Client: The target is a regulatory protein from Eubacteriales, with this sequence: MYMKLIDVGFGNSVSADRIVAIVTTDSLPIRRMIQDAKDTGRAIDVTCGKKTLAVLITDSDHLILSADDVESIKSKLTDN

The starting antibody Fv, numbered sequentially along each chain, is: VH: QVQLQQWGAGLLKPSETLSLTCAVYGGSVSDSDWSWIRQPPGKGLEWIGEIELGEMKKYNPSLKSRVTMSVDTSKNQFSLKVSSVTAADTAVYFCARVVDRYNYFDVWGKGTTVTVSS VL: QSVLTQPPSASGTPGQRVSISCSGSSSNLRYADVWWYQQLPGTAPKLLIFKNNKRPSGVPDRFSGSKSGTSASLAISGLRSEDEADYYCAAYLDNDGPPVFGTGTKVTVL

Here is the predicted structure of the unmutated complex.
């Protein structure tokens, strides 16, 4: 049985079924959301020290911080 | 083209509060990320902190409780305060614009020399 | 605490190639990108190279950067007298942490 996994950088994967939204970091509301998630232990940082370019919002209210951009991640979700 | 002008008191005694201001021309303080960086005499560069989009602040953990940055949008300025200064705070202080997508400093003020007497 | 080590000086004659290394302790540069800044005497730093090997608009192509594993390098080909300056590498070793600047290299044109 396969769950669809997508690569979010540096060999890390996330279940595609558990992603609610994929957003950029260009706005203050998203930047506040990232900081709140970090402060409450809900941020999963897989950037390996690189700039966060995409945020994957999961259905467990965790944020996955990726150094891959939104377009790259979106293409993996639509690739069947 | 964005330009930065900075000013503040250059000579302080120990325990005083350093206060520096940076004015933004050719852009809005609310539209970019801004940083303070210092350089002790004959030494390298040290990042102090960053103000994101004129609001969110990040501070160098090693300077944590002594540093405050603020924004005055009506004057299109941002400011740095360093409390309880010592001789170790003697440096040239620069304000700079951060290019967020690529995380570098592309526009810099000319610097303000700050000396804390020993 | 984290330190990016550069040679304290480098020199060359006009037209030569000069290279400056930037290395972290252990493996702290393995995944990080590296930036390079030039600081002419009495001035603020200016960006030369970002994300290892990219030049912003206006930076001559005789400045080039590279990164291999835990070490990064800035090269200046066709050295000119106006290149006499201090050069700093920088990296972000933690996401949202401070940039760490290198110890600096003074380039002298003989």
């Amino acid at each position: 049985m396969y769950m669809k996994l997508i690569d979010v950088g540096f060999g890390n994967s996330v279940s595609a079924d558990r992603i609610v939204a994929i957003v950029t970091t260009d706005s203050l509301p998203i930047r506040r959301m990232i900081q709140d998630a970090k402060d409450t232990g809900r941020a999963i940082d897989v950037t390996c020290g690189k700039k966060t370019l995409a945020v994957l919002i999961t259905d467990s209210d965790h944020l996955i911080l990726s150094a891959d951009d939104v377009e790259s991640i979106k293409s993996k979700l639509t690739d069947n | 083209q964005v330009q930065l002008q900075q000013w503040g008191a250059g000579l302080l005694k120990p325990s005083e509060t350093l206060s520096l201001t940076c004015a933004v021309y050719g852009g809005s303080v609310s539209d970019s990320d801004w940083s303070w960086i210092r350089q002790p005499p004959g030494k390298g560069l040290e990042w102090i902190g960053e103000i994101e989009l004129g609001e969110m602040k990040k501070y160098n953990p090693s300077l944590k409780s002594r540093v405050t940055m603020s924004v005055d949008t009506s004057k299109n300025q941002f400011s740095l305060k360093v409390s309880s200064v010592t001789a170790a705070d003697t440096a040239v202080y620069f304000c700079a614009r951060v290019v967020d997508r690529y995380n570098y400093f592309d526009v810099w003020g000319k610097g303000t020399t700050v000396t804390v007497s020993s | 605490q984290s330190v990016l080590t550069q040679p304290p000086s480098a020199s060359g004659t006009p037209g030569q190639r000069v290279s400056i290394s930037c290395s972290g302790s252990s493996s702290n540069l393995r995944y990080a990108d590296v930036w390079w800044y030039q600081q002419l005497p009495g001035t603020a730093p200016k960006l030369l190279i970002f994300k290892n090997n990219k030049r912003p608009s206006g930076v001559p192509d005789r400045f080039s950067g590279s990164k291999s594993g835990t070490s990064a390098s800035l090269a200046i080909s066709g050295l000119r007298s106006e290149d006499e300056a201090d050069y700093y590498c920088a990296a972000y070793l933690d996401n949202d942490g401070p940039p760490v600047f290198g110890t600096g290299t003074k380039v002298t044109v003989l």

Consultant: Every structure and binding effect we discuss is a computational prediction, not a measurement.

Client: Would the first trial, light-chain D33Q with light-chain L93V, strengthen the grip on the target?

Consultant: No, the predicted grip weakens. Light-chain D33 starts with a salt bridge to target K50, while light-chain L93 only grazes target G49. Glutamine removes the charge, which may matter, but the variant cannot be placed reliably on the target, and neither mutation can be blamed alone.

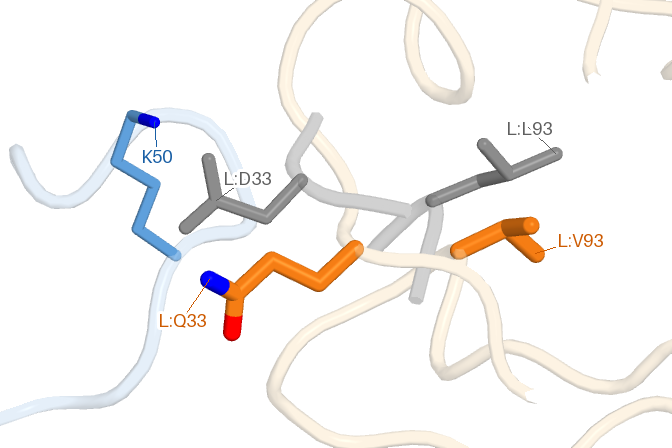
Light-chain D33Q and L93V with target K50; old side chains are gray, new ones orange and target residues blue. Only one of the repeated predictions is pictured each time, with dashes for its possible hydrogen bonds; the discussion ignores those that don't recur across predictions.

Client: Would you expect light-chain D33E to destabilise the complex?

Consultant: No, predicted stability stays about the same. The longer glutamate no longer rests against target K50 but keeps the salt bridge, suggesting that charge matters more than exact fit. The starting design remains the running best.

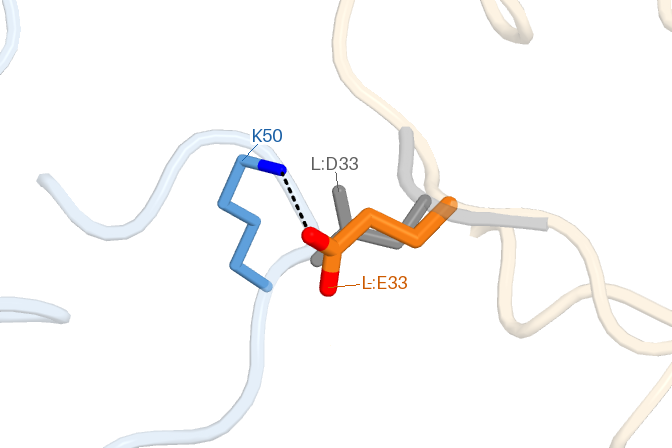
Light-chain D33E beside target K50.

Client: Say what heavy-chain D100H does to the interaction.

Consultant: It tightens the predicted interaction and is carried forward. This CDR-H3 aspartate forms salt bridges with target R31 and K51, but sits near the like charge of target D26. Histidine packs against target T25, R31 and K51 and hydrogen-bonds to the first two. Those contacts and the relief from repulsion probably outweigh the lost salt bridges.

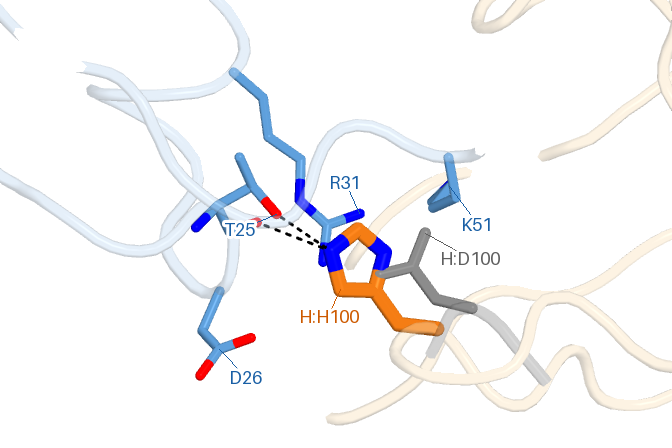
Heavy-chain D100H among target T25, D26, R31 and K51.

Client: Would heavy-chain H100W strengthen the grip?

Consultant: No, it weakens the modelled grip. Tryptophan lies against target T25, D26, R31 and K51, and its backbone hydrogen-bonds to that lysine. However, histidine's hydrogen bonds disappear, as does one from light-chain N95 to target K38. Extra bulk seems a poor substitute.

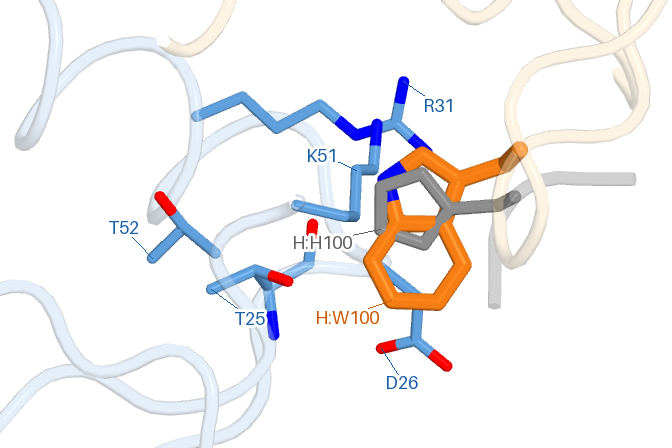
Heavy-chain H100W with target T25, D26, R31, K51 and T52.

Client: Would you expect heavy-chain H100F to destabilise the complex?

Consultant: Yes, the complex is predicted to be less stable. Phenylalanine touches the same four target residues as tryptophan, but its ring cannot replace histidine's hydrogen bonds to target T25 and R31, which is the likely cost. Histidine stays.

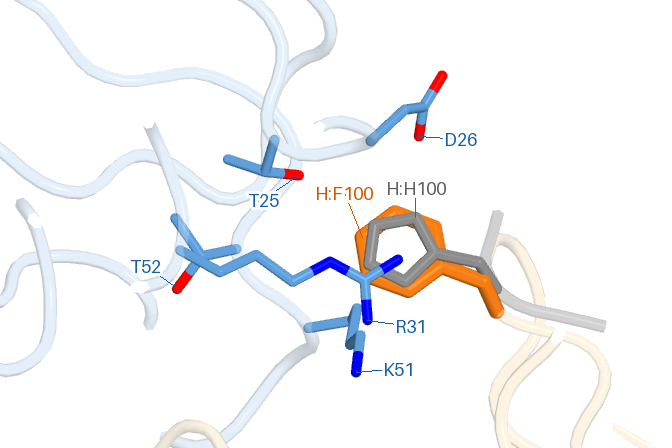
Heavy-chain H100F with target T25, D26, R31, K51 and T52.

Client: What do heavy-chain M56I and H100F do together?

Consultant: Nothing notable; the computed interaction holds, and the running best is unchanged. In CDR-H2, methionine contacts target L28, R31 and Q35, whereas isoleucine contacts target L28 and R32. Phenylalanine again gives up histidine's hydrogen bonds. Since it does worse alone, isoleucine appears to compensate.

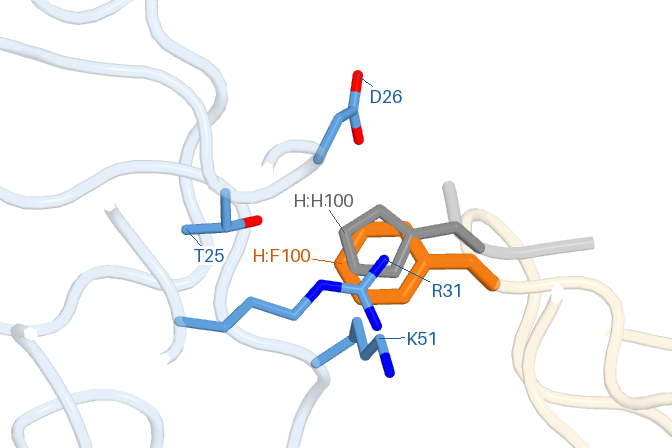
Heavy-chain H100F, one of the paired mutations, with target T25, D26, R31 and K51.

Client: Would heavy-chain M56V strengthen the grip?

Consultant: No, predicted binding stays roughly where it is, so methionine remains. The smaller valine keeps contact with target R31 but loses target L28 and Q35. This position apparently tolerates a shorter hydrophobic side chain.

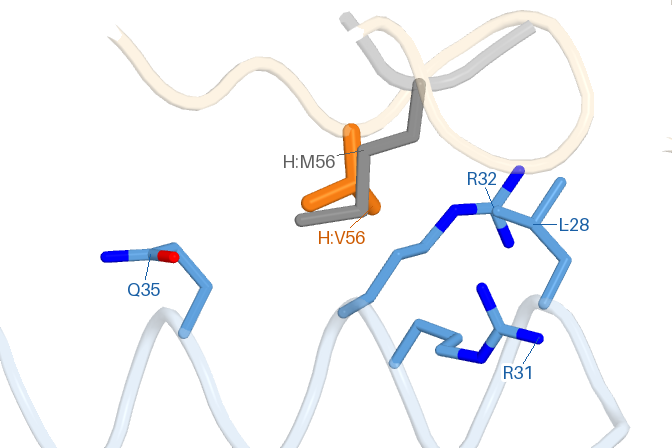
Heavy-chain M56V with target L28, R31, R32 and Q35.

Client: Would you expect light-chain Y31V to destabilise the complex?

Consultant: No, modelled stability is much the same. In the running best, this CDR-L1 tyrosine only brushes target C48 and K50, so there may be little to lose. Valine packs against the cysteine and hydrogen-bonds through its backbone to the lysine, without a clear benefit. It is not kept.

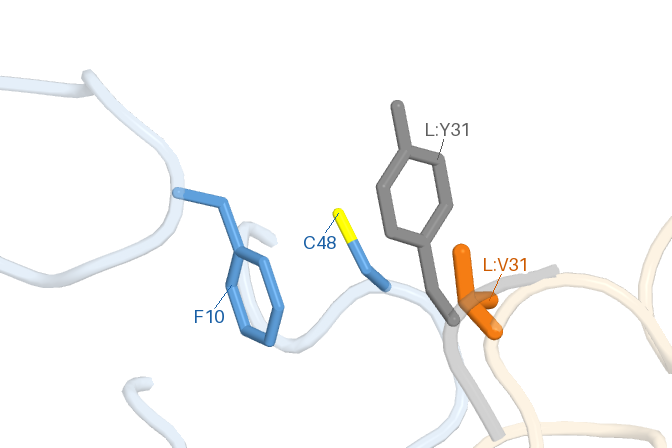
Light-chain Y31V near target F10 and C48.

Client: Say what heavy-chain H100Y does to the interaction.

Consultant: It is predicted to tighten it, giving a new running best. Tyrosine keeps histidine's packing against target T25, R31 and K51, reaches target L53, and trades the old hydrogen bonds for one to the backbone of target T52. Heavy-chain R101 also meets target L53, although light-chain N95 loses hydrogen bonds to target K38 and T47. Given phenylalanine's result, the hydroxyl probably makes the difference by anchoring the ring.

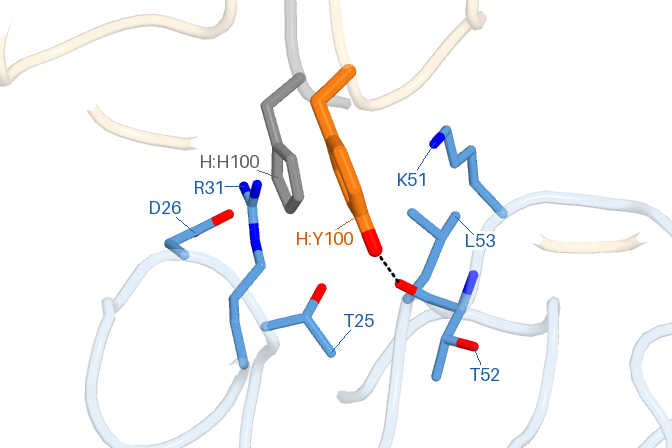
Heavy-chain H100Y among target T25, D26, R31, K51, T52 and L53.

Client: Would heavy-chain M56R strengthen the grip?

Consultant: No, the predicted grip is far weaker. Methionine now lies along target helix residues L28, R31 and R32, and arginine exchanges that packing for a hydrogen bond to target Q35. Heavy-chain E52 loses its salt bridge to target R31, and heavy-chain Y100 leaves target L53, though light-chain N95 gains hydrogen bonds. A positive charge beside two target arginines plausibly disturbs the whole fit.

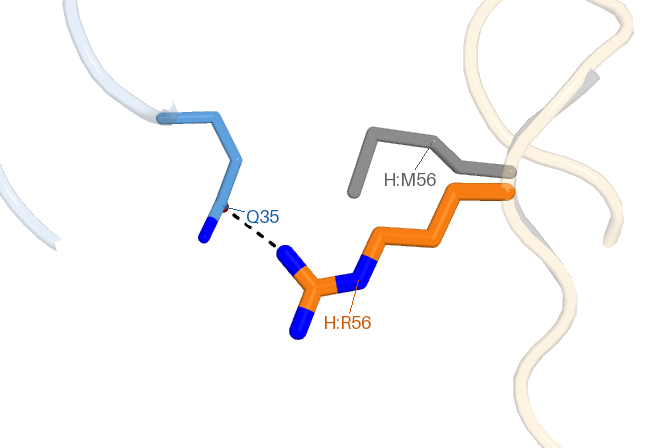
Heavy-chain M56R with target Q35, the old binder overlaid on the new pose.

Client: Would you expect heavy-chain M56I with light-chain D94S to destabilise the complex?

Consultant: No, the complex is predicted to be more stable, and both mutations join the running best. Isoleucine contacts target L28, R31 and R32 just as methionine does, and serine, like aspartate, only skims target G49. Elsewhere, heavy-chain E52 gains a salt bridge to target K51, heavy-chain Y100 packs against target T52, and light-chain N95 regains its hydrogen bond to target K38. The earlier pairing hints that isoleucine helps, but this trial cannot divide the credit.

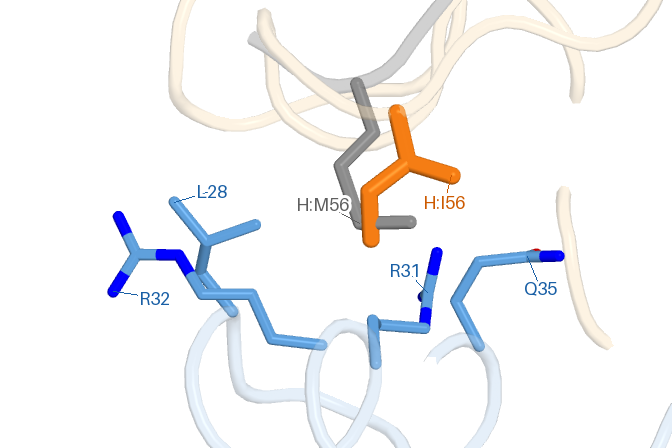
Heavy-chain M56I with target L28, R31, R32 and Q35.

Client: What does heavy-chain Y100F do to the interaction?

Consultant: It loosens the modelled interaction. Without the hydroxyl, the hydrogen bond to the target T52 backbone goes, and the ring swaps target T52 and L53 for T25 and D26. Heavy-chain E50 and E52 also lose their salt bridges to target K51. This supports the idea of the hydroxyl as an anchor.

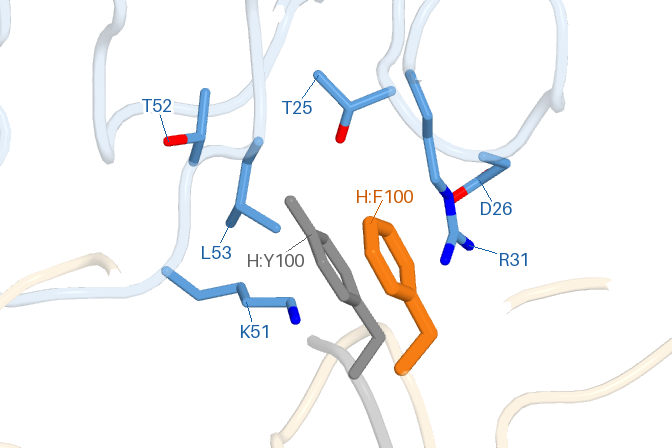
Heavy-chain Y100F with target T25, D26, R31, K51, T52 and L53.

Client: Would heavy-chain L53N strengthen the grip?

Consultant: No, predicted binding weakens sharply. This CDR-H2 leucine covers target S27, L28 and R31. Asparagine still touches the last two and adds a hydrogen bond to the arginine, but loses the serine, while light-chain N95 lets go of target K38. A hydrophobic surface seems worth much more here than a new polar bond.

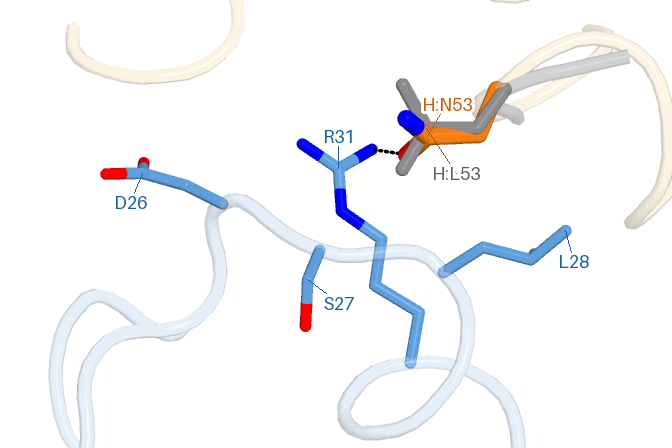
Heavy-chain L53N with target D26, S27, L28 and R31.

Client: Would you expect heavy-chain D33Q with heavy-chain Y100W to destabilise the complex?

Consultant: Yes, the predicted loss of stability is large. The mutations remove the CDR-H1 charge that pairs with target R31 and the tyrosine that bonds to the target T52 backbone. There is no dependable model of the new contacts, so each mutation's share is unknown.

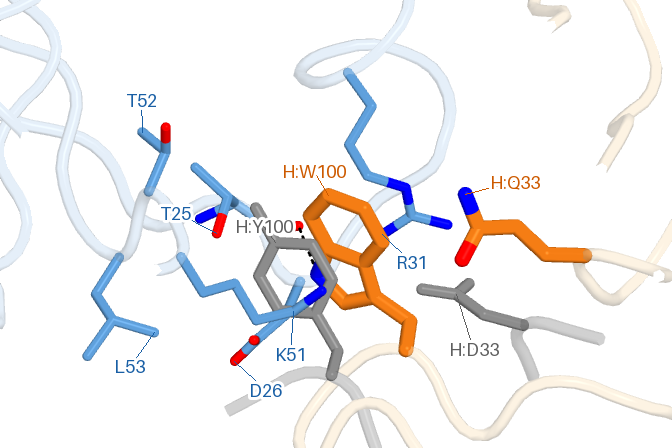
Heavy-chain D33Q and Y100W with target T25, D26, R31, K51, T52 and L53.

Client: Say what heavy-chain E52L does to the interaction.

Consultant: It is expected to loosen it. Glutamate forms salt bridges with target R31 and K51, while leucine makes only glancing contact with target L28 and R31. A new hydrogen bond from heavy-chain K58 to target Q35 apparently cannot make up for the lost charge pairing.

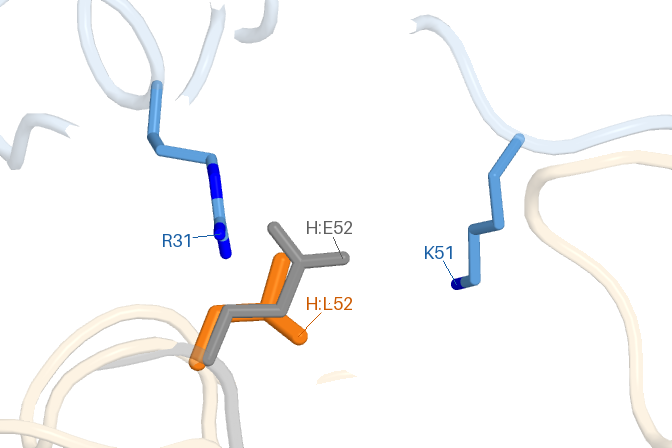
Heavy-chain E52L with target R31 and K51.

Client: Would heavy-chain Y100Q strengthen the grip?

Consultant: No, the computed grip is much weaker. Glutamine still touches target R31 and K51 but loses tyrosine's contacts with target T52 and L53. The salt bridges from heavy-chain E50 and E52 to target K51 vanish too, and heavy-chain R101 leaves target L53. Polarity without the ring's bulk and reach seems insufficient.

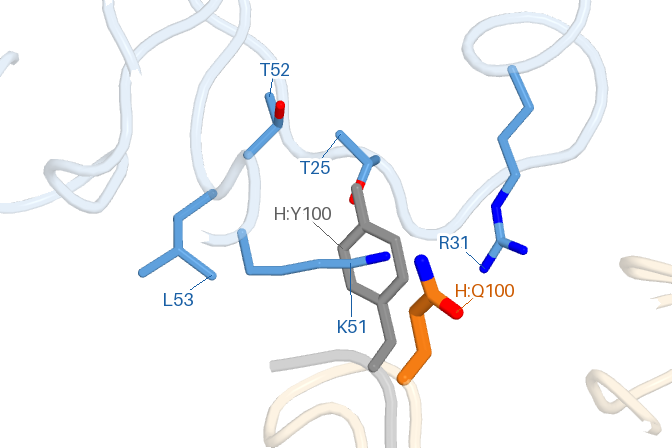
Heavy-chain Y100Q with target T25, R31, K51, T52 and L53.

Client: Which design ranks best overall?

Consultant: The one carrying heavy-chain M56I and D100Y with light-chain D94S. Its predicted binding is far better than the starting design's, and its interface is modelled with moderate confidence.

Its sequence is: VH: QVQLQQWGAGLLKPSETLSLTCAVYGGSVSDSDWSWIRQPPGKGLEWIGEIELGEIKKYNPSLKSRVTMSVDTSKNQFSLKVSSVTAADTAVYFCARVVYRYNYFDVWGKGTTVTVSS VL: QSVLTQPPSASGTPGQRVSISCSGSSSNLRYADVWWYQQLPGTAPKLLIFKNNKRPSGVPDRFSGSKSGTSASLAISGLRSEDEADYYCAAYLSNDGPPVFGTGTKVTVL

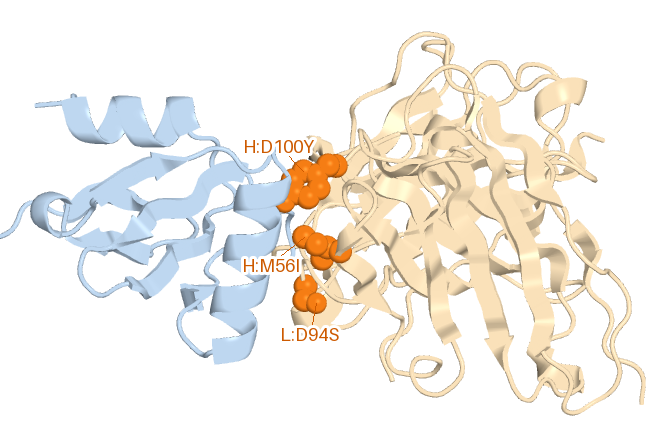
The whole final complex, target pale blue and binder pale orange, with side chains that differ from the start as orange spheres.

Client: What does this target want from a binder?

Consultant: The predictions favor acidic side chains facing its basic ones. Heavy-chain D33, E50 and E52 engage target R31 and K51 between them, and heavy-chain E55 meets target R32. Light-chain D96 pairs with target K38, and either acid at light-chain 33 pairs with target K50. Of these, heavy-chain E50 and E55 and light-chain D96 are supported by modelled contacts alone.

At heavy-chain 100, they favor tyrosine, whose ring packs while its hydroxyl reaches the target T52 backbone. Against the helix around target L28, they favor hydrophobic side chains: leucine at heavy-chain 53 and isoleucine at heavy-chain 56, where methionine and valine are also tolerated.

On the heavy chain, they argue against arginine at 56, asparagine at 53, losing the acid at 52, and any replacement at 100 that gives up the ring or its anchoring hydrogen bond.